Biochemist: How does a nanobody grip a surface that mixes acidic side chains with small hydrophobic ones? The carboxylates need partners to replace their water, while the hydrocarbon needs covering. That is the problem posed by this site on a PqqD family protein from Nocardioides.

The target sequence is: MTTYAIADDIAWVSREELDAGGLPVAYVAPLPHGPAVVLEGSACLVWLLVAQGGTLEEIVEEAAELAGLAPSEVAADVEVLLTDLVAMGVVRTQ

The starting nanobody is: QVQLVETGGGLVQPGGSLRLSCTASGFTISDHAMTWYRQAPGKQRELVAVIGRSGSRANYTDSVRGRFTISRDNTKNMVYLQMNSLKPEDTAVYYCNVFLGGSWGQGTQVTVSS

This is the structural model for those sequences.
């Protein structure tokens, strides 16, 4: 069973607080010299789910719950994002 | 080039209706859940509605539930927001986006004023 997790040597910080009142955002960068990736809104929330580790199914189900939709309605969005994050080297599979 | 263009905003009296449209280009919306957000003056952007890729399910923030309806036409690559029973507190710039997207269009202004 494939799980997703934050890759080794990745620095990141997120802002879920409403002090600026904006959408949640995560800033993610490979150390020591990788370019930063910015994940806004629901993408930030998916990043936080990956930070906890989980299977594709678990991540899709939680993203769907947050959106109030069925898992099948968002699964493709989540798969594409996770594939991109793996290709960028900021997320790994295990 | 990925673009989302919002249209249909305007000035309307309380109790009135407007229908917003979102035209997508550079990608096919049929693969994505789609969202509407709004940003009122002096406030932060907030989620209004989300619709699943098939269009069979949608969800809404509590303040618009029962008054607004999100819909989609995948053959036209468009998303819509039907806004009924409009209130002054609905005054905002309205934006559409892909559920997990990060790029914003210019939005369309909705002003509800007597």
């Amino acid at each position: 069973m494939t799980t997703y997790a934050i890759a080794d040597d990745i620095a990141w910080v997120s802002r879920e607080e409403l002090d600026a009142g904006g959408l949640p955002v995560a800033y993610v960068a490979p150390l020591p010299h990788g370019p930063a990736v910015v994940l806004e809104g629901s993408a930030c929330l998916v990043w936080l789910l990956v930070a906890q580790g989980g299977t594709l199914e678990e991540i899709v189900e939680e993203a769907a719950e947050l959106a109030g939709l069925a898992p099948s309605e968002v699964a493709a969005d989540v798969e594409v994002l996770l594939t991109d994050l793996v290709a960028m080297g900021v997320v790994r599979t295990q | 080039q990925v673009q989302l263009v919002e249209t249909g905003g305007g000035l309307v009296q309380p109790g009135g209706s407007l229908r917003l449209s979102c035209t997508a280009s550079g990608f096919t919306i049929s693969d994505h859940a789609m969202t509407w957000y709004r940003q009122a003056p002096g406030k932060q952007r907030e989620l209004v509605a989300v619709i699943g890729r098939s269009g069979s399910r949608a969800n809404y923030t509590d303040s618009v539930r029962g008054r607004f309806t999100i819909s989609r036409d995948n053959t036209k690559n468009m998303v819509y927001l039907q806004m009924n029973s409009l209130k002054p507190e609905d005054t905002a710039v309205y934006y559409c986006n892909v559920f997990l997207g990060g790029s914003w269009g210019q939005g369309t202004q909705v002003t509800v004023s007597s």

Structural biologist: All the structures and binding outcomes here are computed from models, and none is measured. Numbering runs sequentially along each chain, without an antibody scheme. On the target, the site includes helical residues such as Ser42, Val46, Glu73, Val74 and Asp77, with loops carrying Leu23 and Leu69. The starting nanobody is our first reference, and any mutant that improves on the reference replaces it.

Biochemist: What happens with Arg57Tyr and Ala58Thr together, in the binder's CDR2?

Structural biologist: That mutant is predicted to bind much more weakly. In the reference, Arg57 rests against the target's Leu69 and Ala70, while Ala58 only grazes Leu69. The mutant has no reliable docked arrangement, so I can't describe new contacts. A rigid ring beside a branched threonine may fit this loop poorly, but either mutation could be responsible.

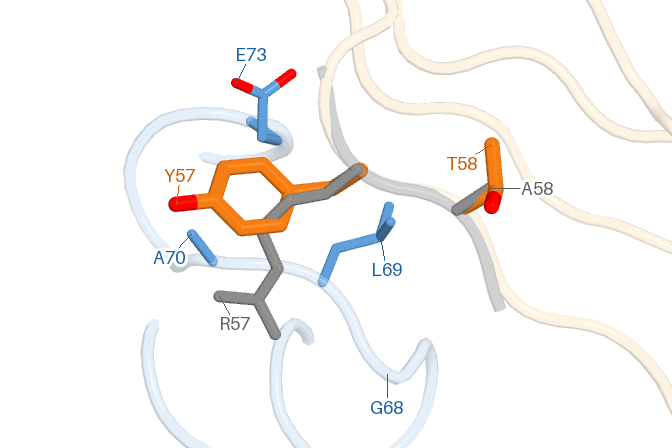
Arg57Tyr and Ala58Thr near target Gly68, Leu69, Ala70 and Glu73, with old side chains in gray, new ones in orange and target residues in blue. In every panel, a dashed line is a polar contact in that particular model; some don't hold up in repeat predictions, and the text doesn't count them.

Biochemist: And Arg53Tyr in CDR2, combined with Phe99Leu in CDR3?

Structural biologist: Another large predicted loss. The binder's Arg53 lies against the target's Glu73 and hydrogen bonds to it through its main chain. Phe99 covers target Ser42, Ala67, Val74 and Asp77. With both replaced, the complex can't be placed with confidence. Leucine may cover less of that patch than an aromatic ring does, though the effects can't be separated.

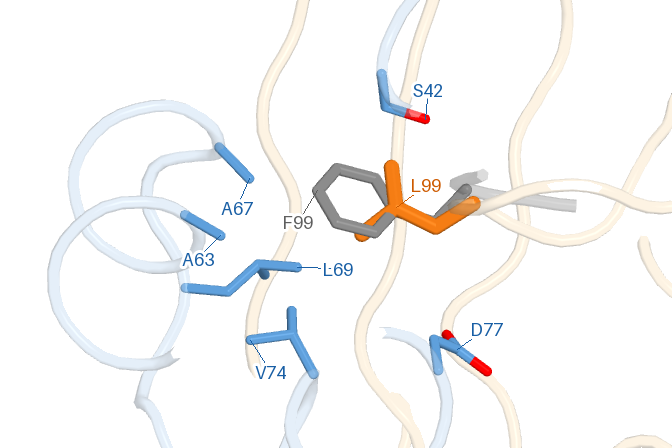
Phe99Leu with target Ser42, Ala63, Ala67, Leu69, Val74 and Asp77.

Biochemist: What about Ser54Pro alone, in CDR2?

Structural biologist: It is expected to reduce affinity. Ser54 hydrogen bonds to the target's Glu73 through both its backbone and its hydroxyl. Proline has neither an amide hydrogen nor a hydroxyl, so it probably leaves the carboxylate short of donors. That is an inference from chemistry, since the mutant's placement is uncertain.

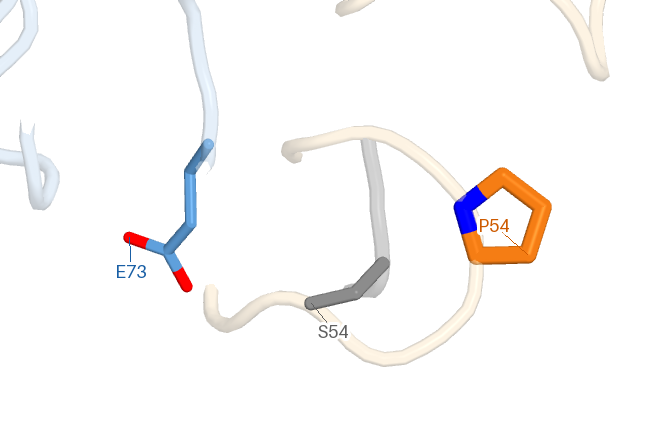
Ser54Pro beside target Glu73.

Biochemist: Gly52Ala adds a methyl group to the same loop. What does that do?

Structural biologist: The modelled interaction gets weaker. Gly52 sits at the edge of contact with target Leu69 and Glu73, and the alanine version yields no dependable pose. I suspect the methyl crowds the space or disfavors the loop's backbone shape. We keep glycine.

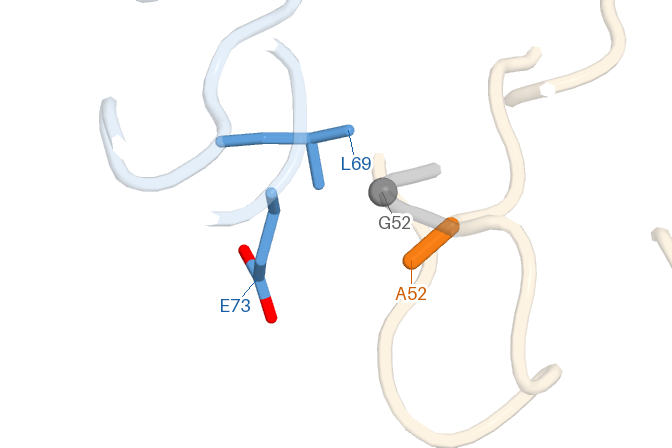
Gly52Ala near target Leu69 and Glu73.

Biochemist: How does Arg57Ser fare with Gly102Ser, in CDR3?

Structural biologist: This mutant is predicted to bind more tightly, and it becomes the reference. Where Arg57 leaned on the target's Leu69 and Ala70, Ser57 only brushes them and Glu73. The binder's Ser102 now rests against target Glu40, which glycine hardly reached. A small residue at 57 might let CDR2 settle, or the added contact at 102 might help. Both mutations carry forward, and neither can take the credit alone.

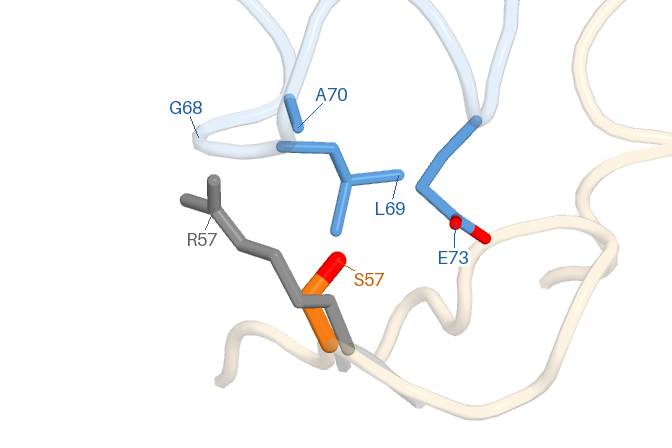
Arg57Ser with target Gly68, Leu69, Ala70 and Glu73.

Biochemist: On that background, what does Ile51Tyr do in CDR2?

Structural biologist: Predicted affinity is essentially unchanged. Isoleucine and tyrosine both make only marginal contact with target Leu69. Elsewhere, the binder's Arg45 gains a salt bridge to Glu40 and its Arg53 reaches Ala76, while its Trp104 leaves Leu23. Those shifts may offset each other, and the reference stays.

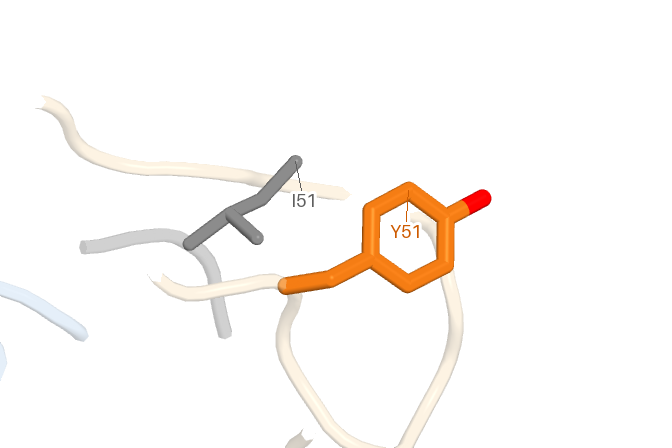
Ile51Tyr, with no target residue close enough to be drawn.

Biochemist: What about Phe99Glu?

Structural biologist: It is expected to reduce affinity sharply. In the current reference, Phe99 lies against target Ala67 and Val74, and its backbone hydrogen bonds to Ser42. The mutant has no trustworthy pose. Glutamate would bring a negative charge onto a hydrophobic patch near the target's Asp77, probably costing both desolvation and repulsion. Together with the earlier leucine mutant, this is consistent with a preference for a large nonpolar ring.

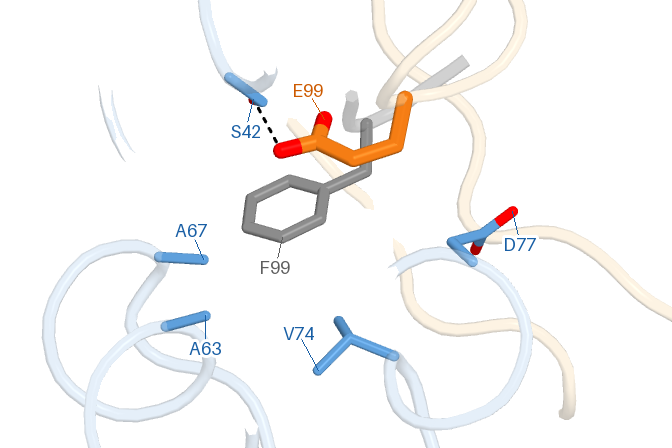
Phe99Glu with target Ser42, Ala63, Ala67, Val74 and Asp77.

Biochemist: Back at position 51, how does Ile51Met compare?

Structural biologist: The prediction is about level with the reference. Methionine also just skims target Leu69. The binder's Ser102 gains a hydrogen bond to the backbone of Val38, while its Ser56 loses one to Glu73 and its Asn59 moves off Gly68. With tyrosine and methionine both tolerated, this side chain seems to contribute little directly. Isoleucine remains.

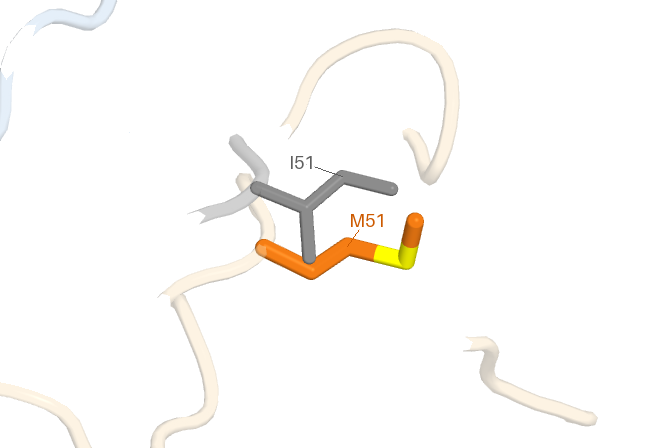
Ile51Met, where no target residue lies near enough to appear.

Biochemist: Suppose Asp31Asn, in CDR1, is paired with Gly52Ala?

Structural biologist: The pair is predicted to bind more weakly. Asn31, like the aspartate, stays at the fringe of target Ala76 and Asp77. Ala52 now presses against Glu73, and the binder's Arg53 loses its hydrogen bonds and packing there. New contacts from binder Gln44 to Gly21, Ser57 to Glu73 and Phe99 to Ala63 apparently don't compensate. Gly52Ala was also unfavorable alone, so I suspect its methyl displaces the neighboring backbone from the glutamate.

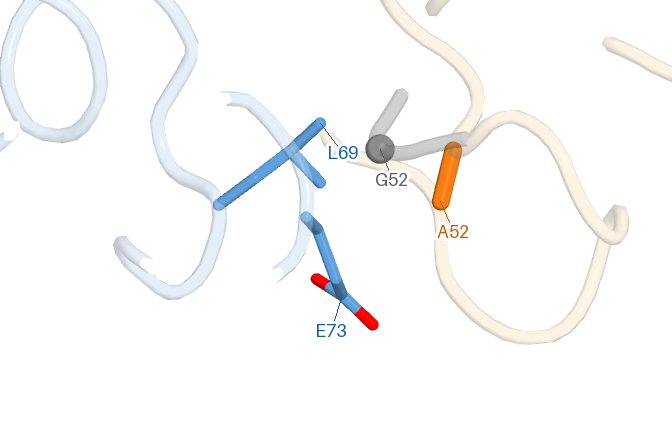
Gly52Ala with target Leu69 and Glu73.

Biochemist: What does Arg53Ile do by itself?

Structural biologist: There is no appreciable change in predicted binding. Ile53 keeps the main-chain hydrogen bonds and the packing that arginine had with target Glu73. Elsewhere, binder Ser57 gains contact with Glu73, while Ser56 loses its bond to it and Trp104 parts from Leu23. An arginine beside a glutamate suggests a salt bridge, but here the positive charge looks dispensable and the backbone appears to do the work. The reference keeps Arg53.

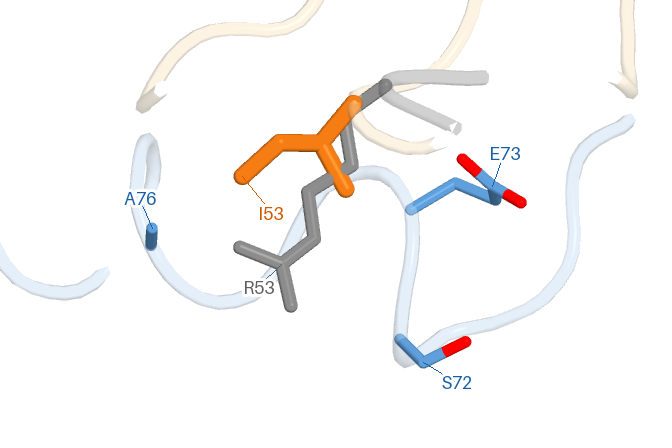
Arg53Ile beside target Ser72, Glu73 and Ala76.

Biochemist: And Ser57Tyr?

Structural biologist: That gives a predicted loss. Serine lightly touches target Leu69, Ala70 and Glu73. Tyrosine lies against Glu73, and the binder's Ser56 loses its hydrogen bond to that residue. Other mutants lost that bond with no net predicted cost, so it can't be the whole explanation. Still, both mutants with Tyr57 fare poorly, which suggests that a ring is awkward here.

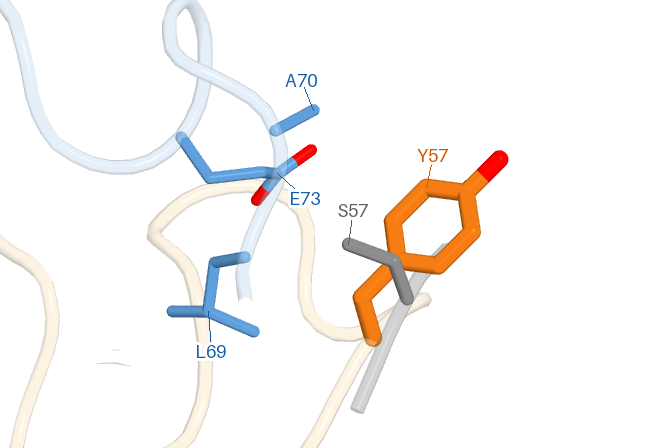
Ser57Tyr with target Leu69, Ala70 and Glu73.

Biochemist: What comes of Asp31Phe with Arg53Lys?

Structural biologist: The modelled interaction gets much weaker. Phe31 remains peripheral to target Ala76 and Asp77, and Lys53 keeps the arginine's contacts with Glu73. The binder's Trp104 loses Leu23, but that also happened in neutral mutants. The contacts don't explain a loss this large, and I can't assign it to either mutation.

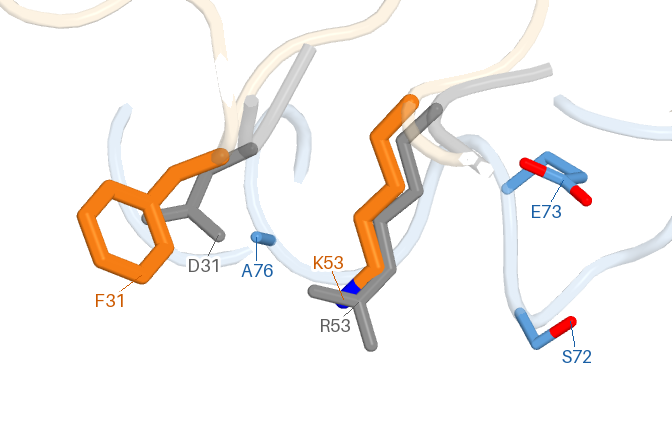
Arg53Lys and Asp31Phe, shown with target Ser72, Glu73 and Ala76.

Biochemist: How about Ser54Thr?

Structural biologist: It is expected to enhance affinity. Thr54 preserves the backbone and side-chain hydrogen bonds to target Glu73 and adds packing against it. The binder's Arg45 also gains a main-chain hydrogen bond with Leu23. Unlike proline, threonine keeps the donor groups, and its methyl probably improves the fit around the glutamate. This mutant is the new reference.

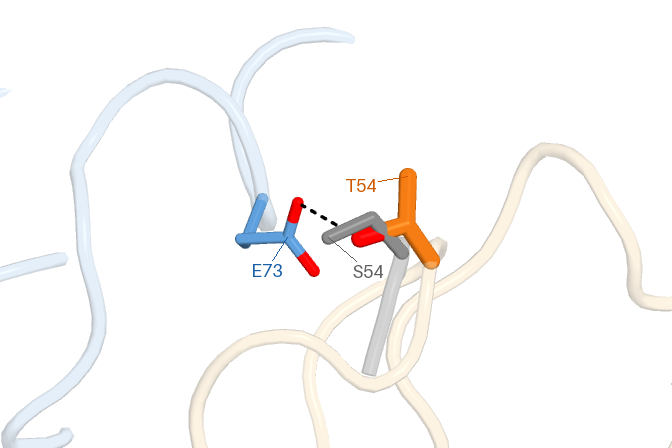
Ser54Thr beside target Glu73.

Biochemist: What happens with Val50Gln, at the start of CDR2?

Structural biologist: A predicted gain. Valine makes a hydrophobic contact with the target's Leu69. Glutamine gives that up and hydrogen bonds to the backbone of target Ala67. Its longer side chain ends in an amide, which can donate to a carbonyl as valine cannot, and that seems worth more here than the lost packing. Gln50 joins the reference.

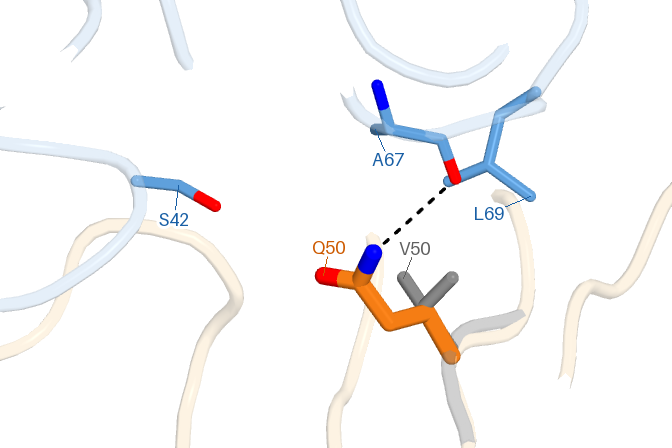
Val50Gln with target Ser42, Ala67 and Leu69.

Biochemist: And His32Tyr, in CDR1?

Structural biologist: That mutant is predicted to bind far more weakly. His32 hydrogen bonds to the target's Asp77, whereas tyrosine merely lies against it. Binder Arg45 gains packing with Leu23 and Ser56 gains a backbone bond to Glu73, while Trp104 loses Leu23. The likely problem is that the longer tyrosine covers the carboxylate without placing a donor where histidine did. We keep histidine.

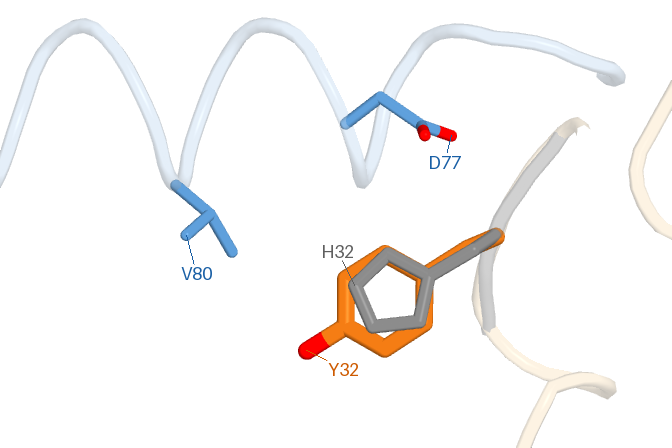
His32Tyr near target Asp77 and Val80.

Biochemist: What about the charge reversal Asp31Arg?

Structural biologist: Predicted binding stays about the same. Arginine, like aspartate, hardly reaches target Ala76 and Asp77, and no salt bridge appears. An opposite charge apparently offers little at this distance, so the reference stands.

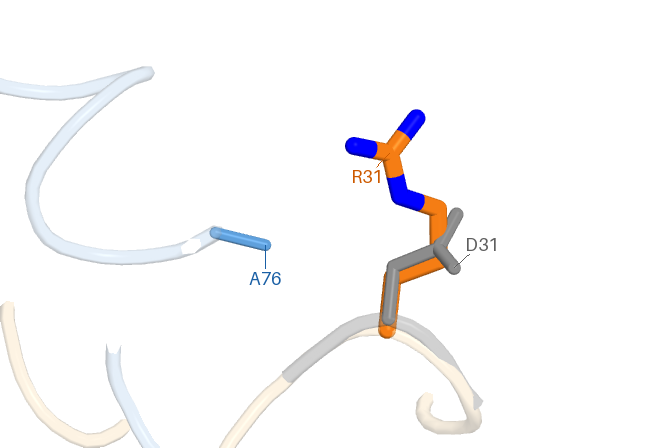
Asp31Arg near target Ala76.

Biochemist: Which design comes out best overall?

Structural biologist: The one carrying Val50Gln, Ser54Thr, Arg57Ser and Gly102Ser. It is predicted to bind much more tightly than the starting nanobody, and its interface is modelled with confidence.

Its sequence is: QVQLVETGGGLVQPGGSLRLSCTASGFTISDHAMTWYRQAPGKQRELVAQIGRTGSSANYTDSVRGRFTISRDNTKNMVYLQMNSLKPEDTAVYYCNVFLGSSWGQGTQVTVSS

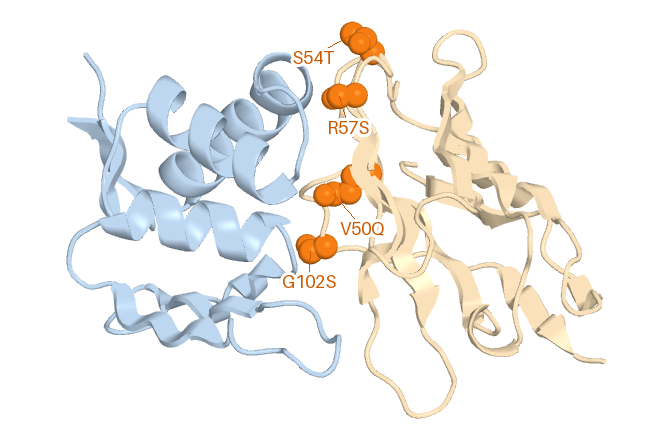
The whole final complex, with the target in pale blue, the binder in pale orange and the side chains that differ from the start as orange spheres.

Biochemist: So what does this target want from a binder?

Structural biologist: The predictions favor well-placed hydrogen-bond donors for its carboxylates. The binder surrounds target Glu73 with the backbone of residues 53 to 55 and the hydroxyls of Thr54 and Ser56. His32 and the backbone of Ala33 serve target Asp77. The amides of binder Gln50 and Asn59 meet the backbone of target Ala67, and a small Ser57 reaches that of Ala70.

Alongside these, the models favor nonpolar cover. Binder Phe99 lies over target Ala67 and Val74, and Leu100, which was never varied, covers Ala43, Val46, Val78 and Leu81. The framework's Tyr37 and Trp104 meet target Leu23.

The predictions argue against adding a side chain at binder position 52, proline at 54, tyrosine at 32 or 57, and a negative charge at 99. The single substitutions at 31, 51 and 53 offer no expected gain. Although the site is acidic, the models favor donors that fit it closely over positive charge that is merely nearby.